# Mutating an antibody Fv against elongation factor P

The binder covered a patch of elongation factor P where hydrophobic helical side chains lay beside an arginine, acidic loops and a short stretch of strand.

Target: MEPDTYSQLEVPRHLFGESLVYLQDDMKVTVQLYDERPMSVSIPNRVTCTVAEAAQALKGSGPTPYKKVLLDNGLTVQVPAHIFAGDKIIVSTSDNSYVGRA

Starting Fv: VH: EVQLQESGPGLVQPSQSLSITCTVSGFSGSIPFLHWVRQSPGKGLEWLGVIIPLSLKSYNAAFISRLSISKDNSKSQVFFKMNSLQTNDTAIYFCVRQLGPYVPFKYWGQGTLVTVSA VL: DVLMTQTPLSLPVSLGDQASISCRSSQTLLDSDGNNLLEWYLQKPGQSPKLLIYKASNLKSGVPDRFSGSGSGTDFTLKISRVEAADLGVYYCFQSNDLSPTFGGGTKLEIK

Computed backbone of the complex, before any changes:
Amino acid sequence: MEPDTYSQLEVPRHLFGESLVYLQDDMKVTVQLYDERPMSVSIPNRVTCTVAEAAQALKGSGPTPYKKVLLDNGLTVQVPAHIFAGDKIIVSTSDNSYVGRA
Amino acid sequence: EVQLQESGPGLVQPSQSLSITCTVSGFSGSIPFLHWVRQSPGKGLEWLGVIIPLSLKSYNAAFISRLSISKDNSKSQVFFKMNSLQTNDTAIYFCVRQLGPYVPFKYWGQGTLVTVSA
Amino acid sequence: DVLMTQTPLSLPVSLGDQASISCRSSQTLLDSDGNNLLEWYLQKPGQSPKLLIYKASNLKSGVPDRFSGSGSGTDFTLKISRVEAADLGVYYCFQSNDLSPTFGGGTKLEIK
Repeated sequence: MEPDTYSQLEVPRHLFGESLVYLQDDMKVTVQLYDERPMSVSIPNRVTCTVAEAAQALKGSGPTPYKKVLLDNGLTVQVPAHIFAGDKIIVSTSDNSYVGRA
Repeated sequence: EVQLQESGPGLVQPSQSLSITCTVSGFSGSIPFLHWVRQSPGKGLEWLGVIIPLSLKSYNAAFISRLSISKDNSKSQVFFKMNSLQTNDTAIYFCVRQLGPYVPFKYWGQGTLVTVSA
Repeated sequence: DVLMTQTPLSLPVSLGDQASISCRSSQTLLDSDGNNLLEWYLQKPGQSPKLLIYKASNLKSGVPDRFSGSGSGTDFTLKISRVEAADLGVYYCFQSNDLSPTFGGGTKLEIK
């Protein structure tokens, strides 16, 4: 077996780093190549995500209008109280923060 | 609720190919992280590979030359193909859904037994 | 390629005994945040594996507190303080690095 035979080209997962949690099918990503090898990857600054659970928000009491919710990609973000399970929201990928409703 | 069901051939002869379909129900949209794991009497649990968004893949190095994973989001299905089966490939094959890249394996299928015998 | 070595392969006990299972990895499982990326699963006969412990020592919700995990780096231990019939089955340690996760060889917990 030739160790350098290409049956498929793959981007190493570690190049995505913290961005891996945001990957979605149909997402456009930029891959920087050096000598035909992937060297870096960038994703869009804003990504639409779906809220999986809002139960954490019911326990996120305090004076702020925000609550914690779990997204369907495993990320936890703070959102306004009117956001519930099944809602689509826009998240900033640079700081993992809520931007608005989708 | 999310459920996974493996559908495979049961019995396969040596040197033939194995095809298993994992159907994800109770979920619509892109299948995020779908792993394949097998369990055999000699080796217990073995991780085989994963398909993630953008159809990116990672395979166990011992299987990479004969393993192919693909998916069809419109059918909520992930496909497992392994070539050149031998008797030591007899195992229960599981598909496993991972919610995100660094969380534990949460959703396991019930498994499908594949026996490789002449 | 992280090798996971479990001992013992078989652990016969009487109900009410303490049980201890060892898992050793060929490389450190500490990540850059100081978490040990080590999980413990129990597989009962005819069932899929179920998570007991994640990040070496954190009990999954609903797991009885007679289970505990400890260890760091390359050496990890699962303990059951008082074995019950519901605890019988095969225990697997699992490392979840981002390139090639691997299971330990398994430990069958069974009645003497």

All structures and binding changes here were computed, not measured. HC and LC mark the binder's heavy and light chains, each numbered sequentially rather than by an antibody scheme.

At the start, HC Pro53, Leu54, Leu56 and Pro101 covered the hydrophobic patch around target Phe16, Leu20, Val21 and Leu23. Target Asp25 was the polar focus, with a salt bridge to HC Lys71 and hydrogen bonds to HC Ser30, Asn73 and the Leu54 backbone. HC Leu99 rested on target Gly74, while HC Ile52 and the LC Asp98 backbone met target Arg13.

## Trial 1: LC aspartate 31 to tyrosine

The mutation to tyrosine was predicted to be neutral and was not kept. Neither side chain at this CDR-L1 position made a lasting contact with the target.

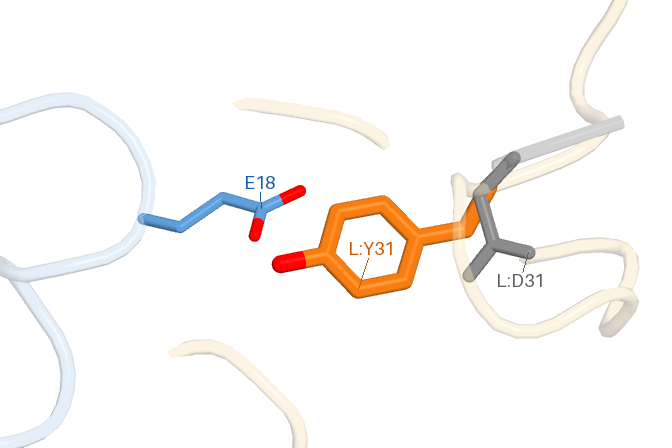
LC aspartate 31 to tyrosine near target Glu18, with the old binder laid onto the new pose, the old side chain gray, the new orange and the target blue. Here and below, any dashes link polar atoms that lie close in one sampled model; the text counts only contacts that most of the models share.

## Trial 2: HC phenylalanine 33 to tyrosine, LC asparagine 35 to aspartate

This pair scored level with the start and was dropped. Either ring in CDR-H1 only grazed target Leu20, and LC residue 35 stayed unengaged. A salt bridge appeared between HC Lys106 and target Glu53, without evident benefit.

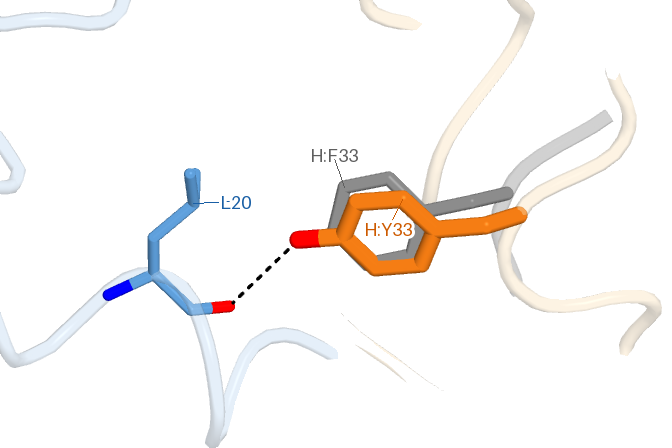
HC phenylalanine 33 to tyrosine beside target Leu20.

## Trial 3: HC phenylalanine 33 to tyrosine

Alone, the tyrosine left predicted binding about the same, so the starting design stood. Contact with target Leu20 remained marginal, and the added hydroxyl apparently found no partner.

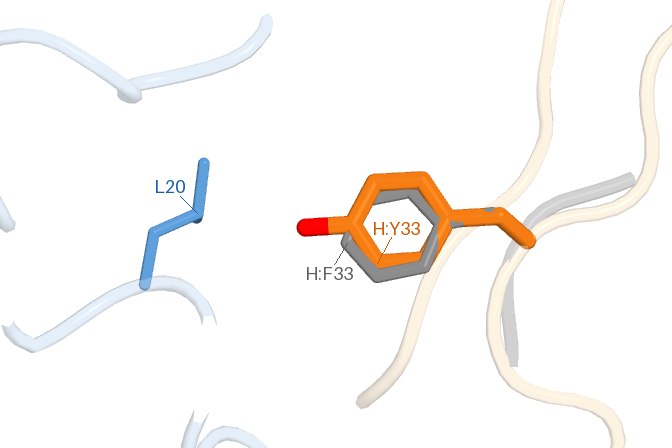
HC phenylalanine 33 to tyrosine, with target Leu20.

## Trial 4: HC proline 32 to asparagine

Asparagine here was predicted to strengthen binding, giving the best design so far. The CDR-H1 proline had made no stable contact, whereas asparagine brushed target Asp25. The binder also shifted, bringing HC Leu99 against target Leu70. Releasing proline's backbone constraint may have mattered more than the faint new contact.

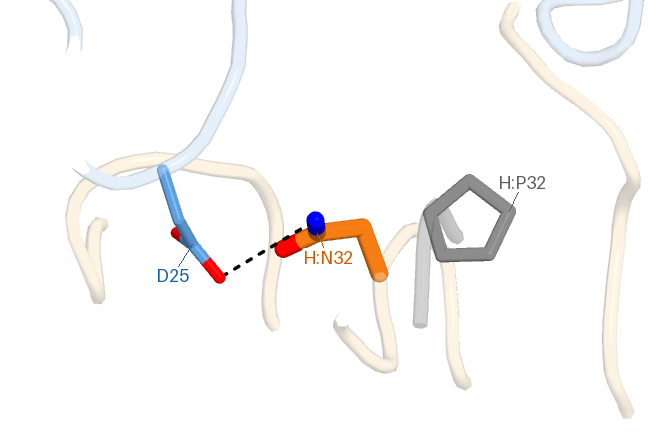
HC proline 32 to asparagine near target Asp25.

## Trial 5: HC leucine 99 to glutamate

The glutamate was computed to be unfavorable and was discarded. Leucine in CDR-H3 had lain against target Leu70, Asp72 and Gly74, a stretch glutamate only skimmed. Lost hydrophobic packing and like charges probably outweighed a new hydrogen bond from HC Ser58 to target Arg13.

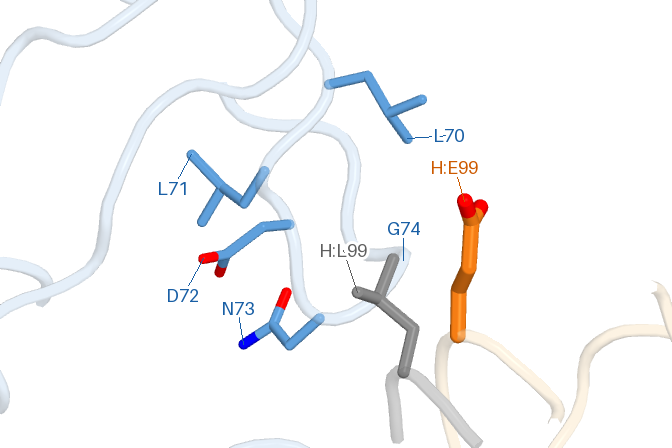
HC leucine 99 to glutamate, with target Leu70 through Gly74.

## Trial 6: HC phenylalanine 33 to leucine, proline 53 to isoleucine, leucine 56 to valine

These mutations scored far below the best design so far. The original residues had covered target Leu20, Leu23, Gln24 and Phe16. The variant could not be placed reliably, so a poorer fit to the hydrophobic patch was only a guess.

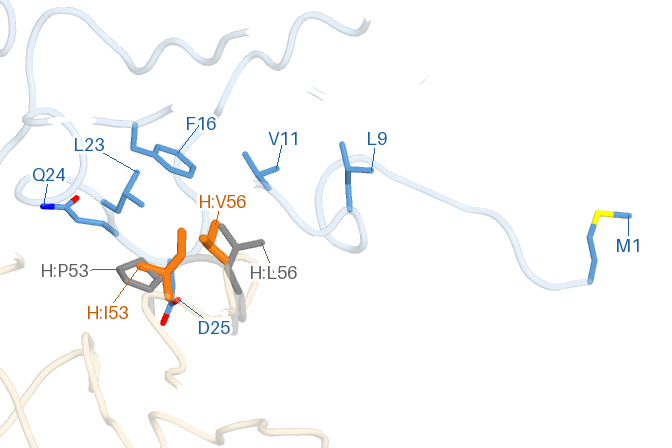
HC leucine 56 to valine and proline 53 to isoleucine, with target Phe16, Leu23 and Gln24.

## Trial 7: HC proline 53 to phenylalanine, tyrosine 59 to leucine

The modelled interaction got much weaker with this CDR-H2 pair, which was dropped. Proline had fitted against target Leu23 and Gln24, while tyrosine hardly reached target Gln8. That made the proline the likelier loss, though no dependable pose emerged to check.

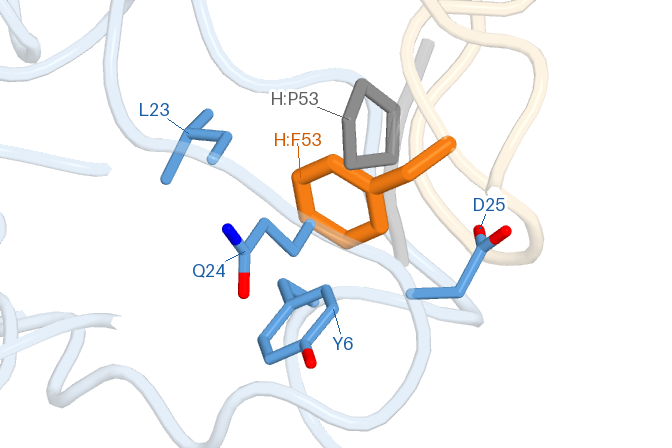
HC proline 53 to phenylalanine, with target Leu23, Gln24 and Asp25.

## Trial 8: HC serine 30 to leucine, LC aspartate 98 to asparagine

This combination was predicted to be deleterious and was not kept. Leucine still lay against target Asp25 but lacked serine's hydrogen-bonding hydroxyl. LC residue 98 lost its faint contact with target Arg13, and HC Leu99 came off target Leu70 and Gly74. Any of these losses could have contributed.

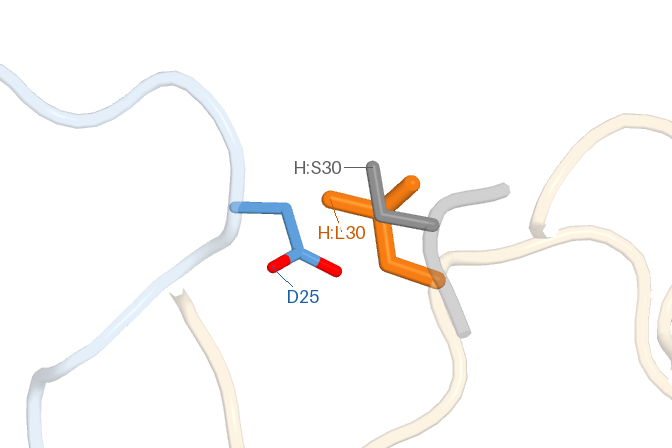
HC serine 30 to leucine beside target Asp25.

## Trial 9: HC leucine 99 to tyrosine, HC proline 101 to tryptophan, LC aspartate 98 to tryptophan

The three aromatics were computed to be highly unfavorable and were discarded. HC Leu99 had covered the target's Leu70 region, and HC Pro101 had sat on target Leu20 and Val21. The larger rings may not have fitted, but the pose was too uncertain to tell.

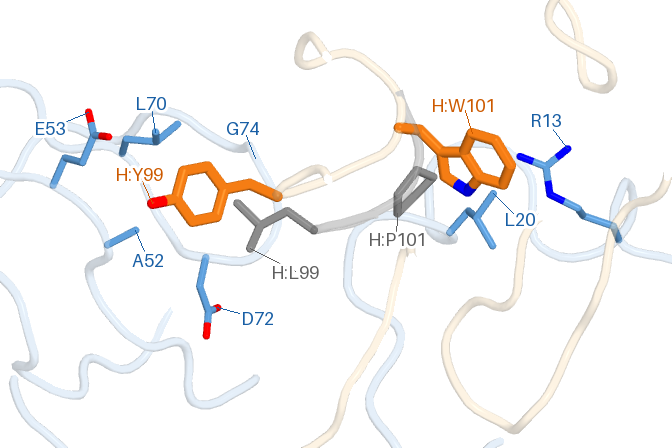
HC leucine 99 to tyrosine and proline 101 to tryptophan, with target Leu20, Leu70, Asp72 and Gly74.

## Trial 10: HC lysine 57 to threonine, HC tyrosine 102 to arginine, LC lysine 60 to alanine

This set scored about even with the best design so far, which stayed. HC residue 102 lost its packing against target Arg13, and the shifted pose took HC Leu99 off target Leu70. None of the new residues engaged steadily, and the contacts did not explain why the losses were tolerated.

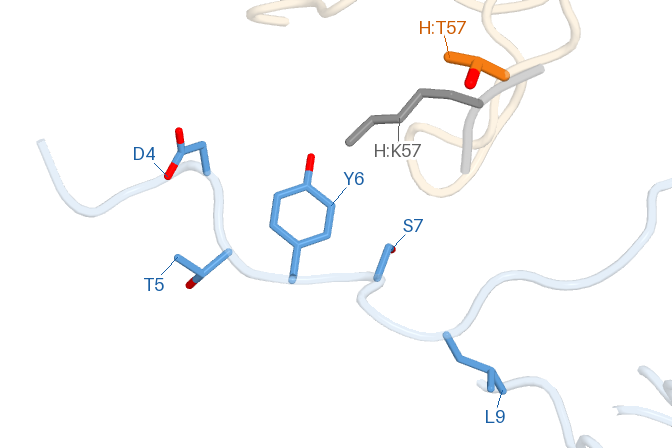
HC lysine 57 to threonine, with target Asp4 through Ser7 and Leu9.

## Trial 11: HC proline 53 to alanine, LC leucine 99 to isoleucine

The pair was predicted to weaken binding greatly and was dropped. It replaced the proline on target Leu23 and Gln24 and the CDR-L3 leucine on target Leu20. Even modest changes of shape seemed costly here, although no trustworthy pose showed how.

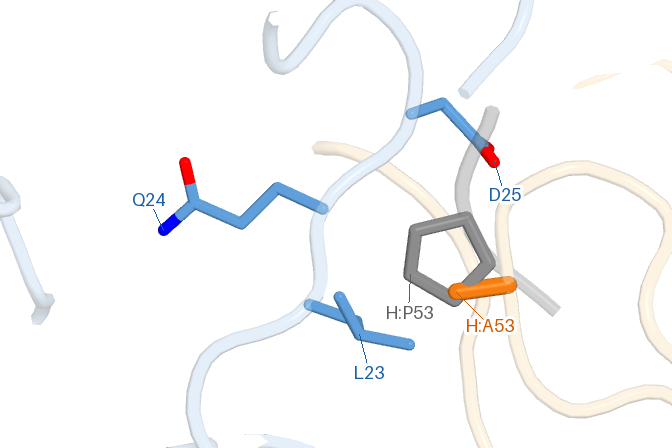
HC proline 53 to alanine, with target Leu23, Gln24 and Asp25.

## Trial 12: HC asparagine 32 to glycine, HC lysine 57 to threonine, LC serine 100 to alanine

Together these were predicted to be neutral and were not adopted. All three positions had little or no target contact before or after, though a shift cost HC Ser30 its packing on target Asp25. Tolerance of glycine fitted the idea that HC position 32 had mainly benefited from losing proline.

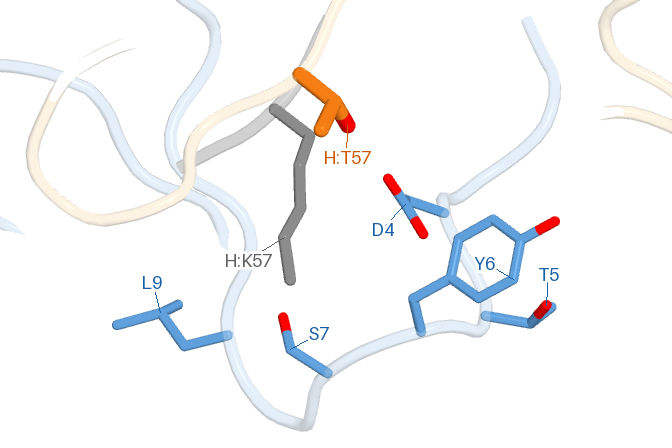
HC lysine 57 to threonine, with target Asp4 through Ser7 and Leu9.

## Trial 13: HC proline 53 to tyrosine, LC leucine 99 to isoleucine

This variant scored far below the best design so far. The residues covering target Leu20, Leu23 and Gln24 were again replaced, and no credible binding mode resulted. Because the isoleucine was shared with trial 11, the proline's contribution could not be separated out.

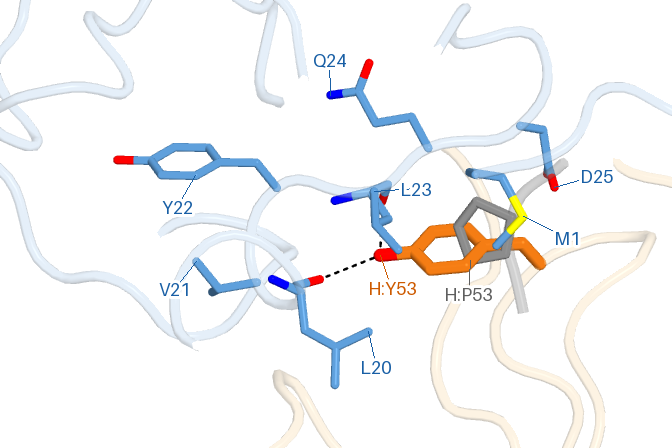
HC proline 53 to tyrosine, with target Leu20 through Asp25.

## Trial 14: HC serine 55 to valine, leucine 99 to phenylalanine

The modelled interaction got weaker, and neither mutation was kept. Valine, like serine, just brushed target Asp25. Phenylalanine gave up leucine's packing and only grazed target Asp72 and Asn73, suggesting that this site needed a particular shape as well as hydrophobicity.

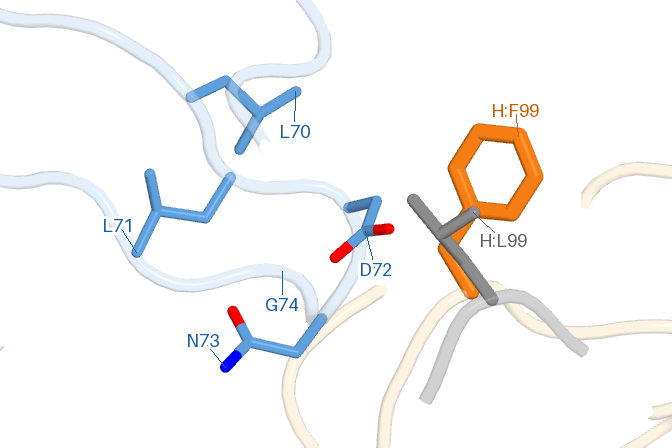
HC leucine 99 to phenylalanine, with target Leu70 through Gly74.

## Trial 15: HC glycine 29 to leucine, LC aspartate 31 to tyrosine

This pair was predicted to be beneficial, and both were carried forward. Leucine scarcely reached target Asp25 and tyrosine had no steady partner, but the pose moved. HC Ser30 traded its earlier hydrogen bond to target Asp25 for one between their backbones, and HC Ile31 settled on target Gln24 and Asp72, while HC Leu99 left target Leu70. Since the tyrosine alone had been neutral, replacing the flexible glycine plausibly reorganized CDR-H1, though a joint effect remained possible.

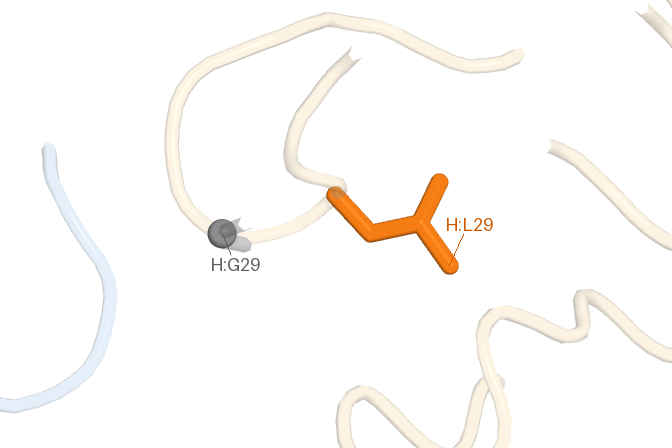
HC glycine 29 to leucine, with the old binder laid onto the new pose and no target residue near enough to draw.

## Trial 16: HC serine 30 to arginine, glycine 100 to tryptophan

These mutations were computed to be strongly unfavorable and were discarded. Arginine added hydrogen bonds to target Gln24 and the Asp25 backbone, and tryptophan covered target Leu70, Asn73 and Gly74. However, HC Asn32 lost its hydrogen bond to the target Asp72 backbone, HC Leu54 left target Leu23, and HC Leu99 left target Gly74. The added bulk seemingly displaced contacts worth more than those it made.

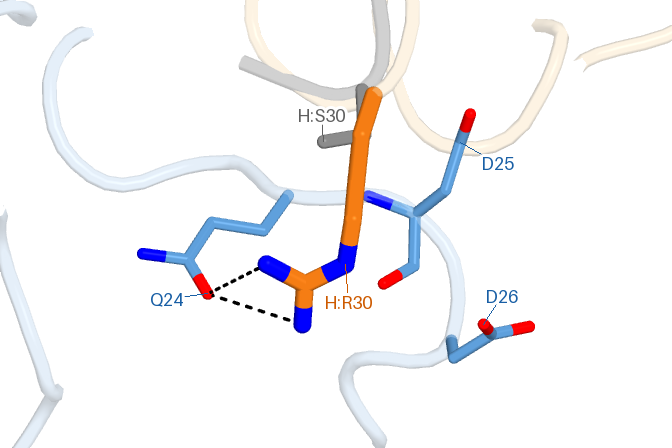
HC serine 30 to arginine, with target Gln24, Asp25 and Asp26.

## Trial 17: HC serine 30 to threonine, HC leucine 54 to alanine, LC tyrosine 31 to aspartate

This set was predicted to weaken binding sharply and was dropped. Threonine preserved serine's contacts, and LC residue 31 remained unengaged. Alanine kept target Leu23 and the backbone hydrogen bond but lost packing on target Asp25, Met27 and Val29, making that truncation the likeliest cause.

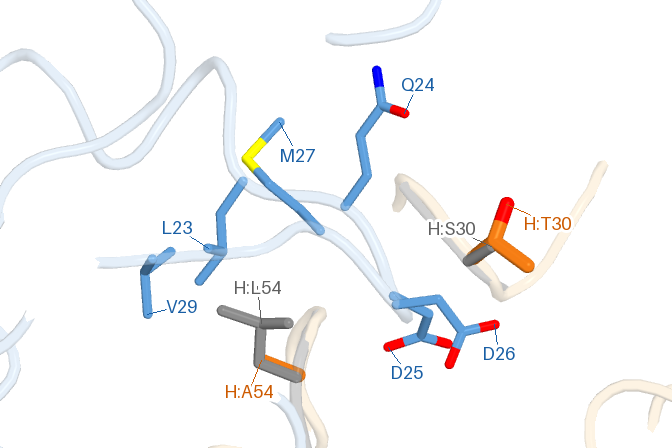
HC leucine 54 to alanine and serine 30 to threonine, with target Leu23 through Met27 and Val29.

## Trial 18: HC leucine 34 to valine, serine 58 to aspartate, tyrosine 102 to arginine

The modelled interaction got stronger, and all three were kept. Aspartate retained serine's packing on target Arg13 and added a salt bridge. Arginine, replacing a tyrosine that by then had no stable contact, paired with target Glu18. HC residue 34 stayed out of the interface. Charge complementarity was the probable gain, but it seemed to depend on context, since the same arginine had found no partner in trial 10.

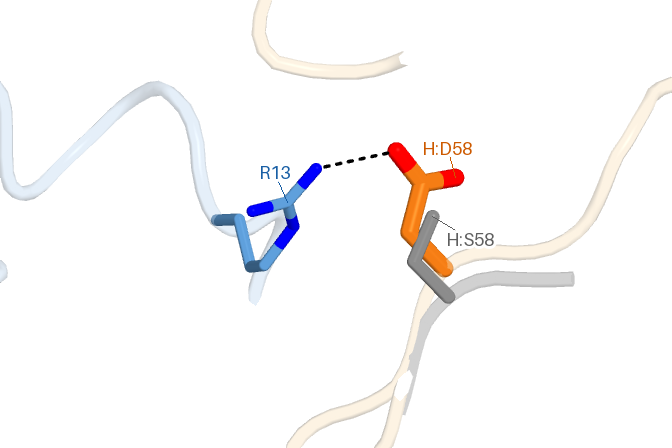
HC serine 58 to aspartate beside target Arg13.

## The final design and what the target wants

The best design overall came from trial 18 and scored far above the start. It carried HC Leu29, Asn32, Val34, Asp58 and Arg102, plus LC Tyr31, which now hydrogen-bonded to target Glu18.

Final Fv: VH: EVQLQESGPGLVQPSQSLSITCTVSGFSLSINFVHWVRQSPGKGLEWLGVIIPLSLKDYNAAFISRLSISKDNSKSQVFFKMNSLQTNDTAIYFCVRQLGPRVPFKYWGQGTLVTVSA VL: DVLMTQTPLSLPVSLGDQASISCRSSQTLLYSDGNNLLEWYLQKPGQSPKLLIYKASNLKSGVPDRFSGSGSGTDFTLKISRVEAADLGVYYCFQSNDLSPTFGGGTKLEIK

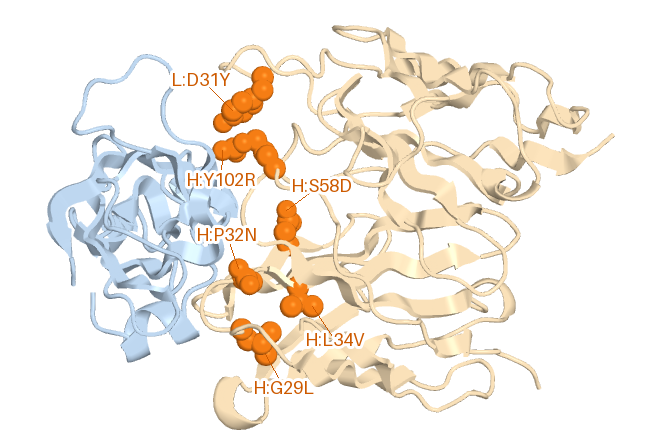
The final complex, with the target pale blue, the binder pale orange and side chains differing from the start as orange spheres.

The predictions favored a closely fitted hydrophobic center: HC Pro53 and Leu54 on target Leu23, HC Leu56 on target Phe16, HC Phe33, Ile52 and Pro101 on target Leu20, and aliphatic HC Leu99 on target Gly74. Around it they favored complementary charges, with an acid at HC 58 for target Arg13, a base at HC 102 for target Glu18, and HC Lys71 for target Asp25. Small polar residues completed the rim, with HC Ser30 and Asn73 at target Asp25 and HC Asn32 at the target Asp72 backbone.

They disfavored glutamate at HC 99, along with combinations that put aromatics at HC 99 to 101, shortened HC Leu54, or replaced HC Ser30, HC Pro53 or LC Leu99, although those mutations were never tested singly. The predicted gains came from keeping the central side chains while adjusting CDR-H1 and pairing the surrounding charges.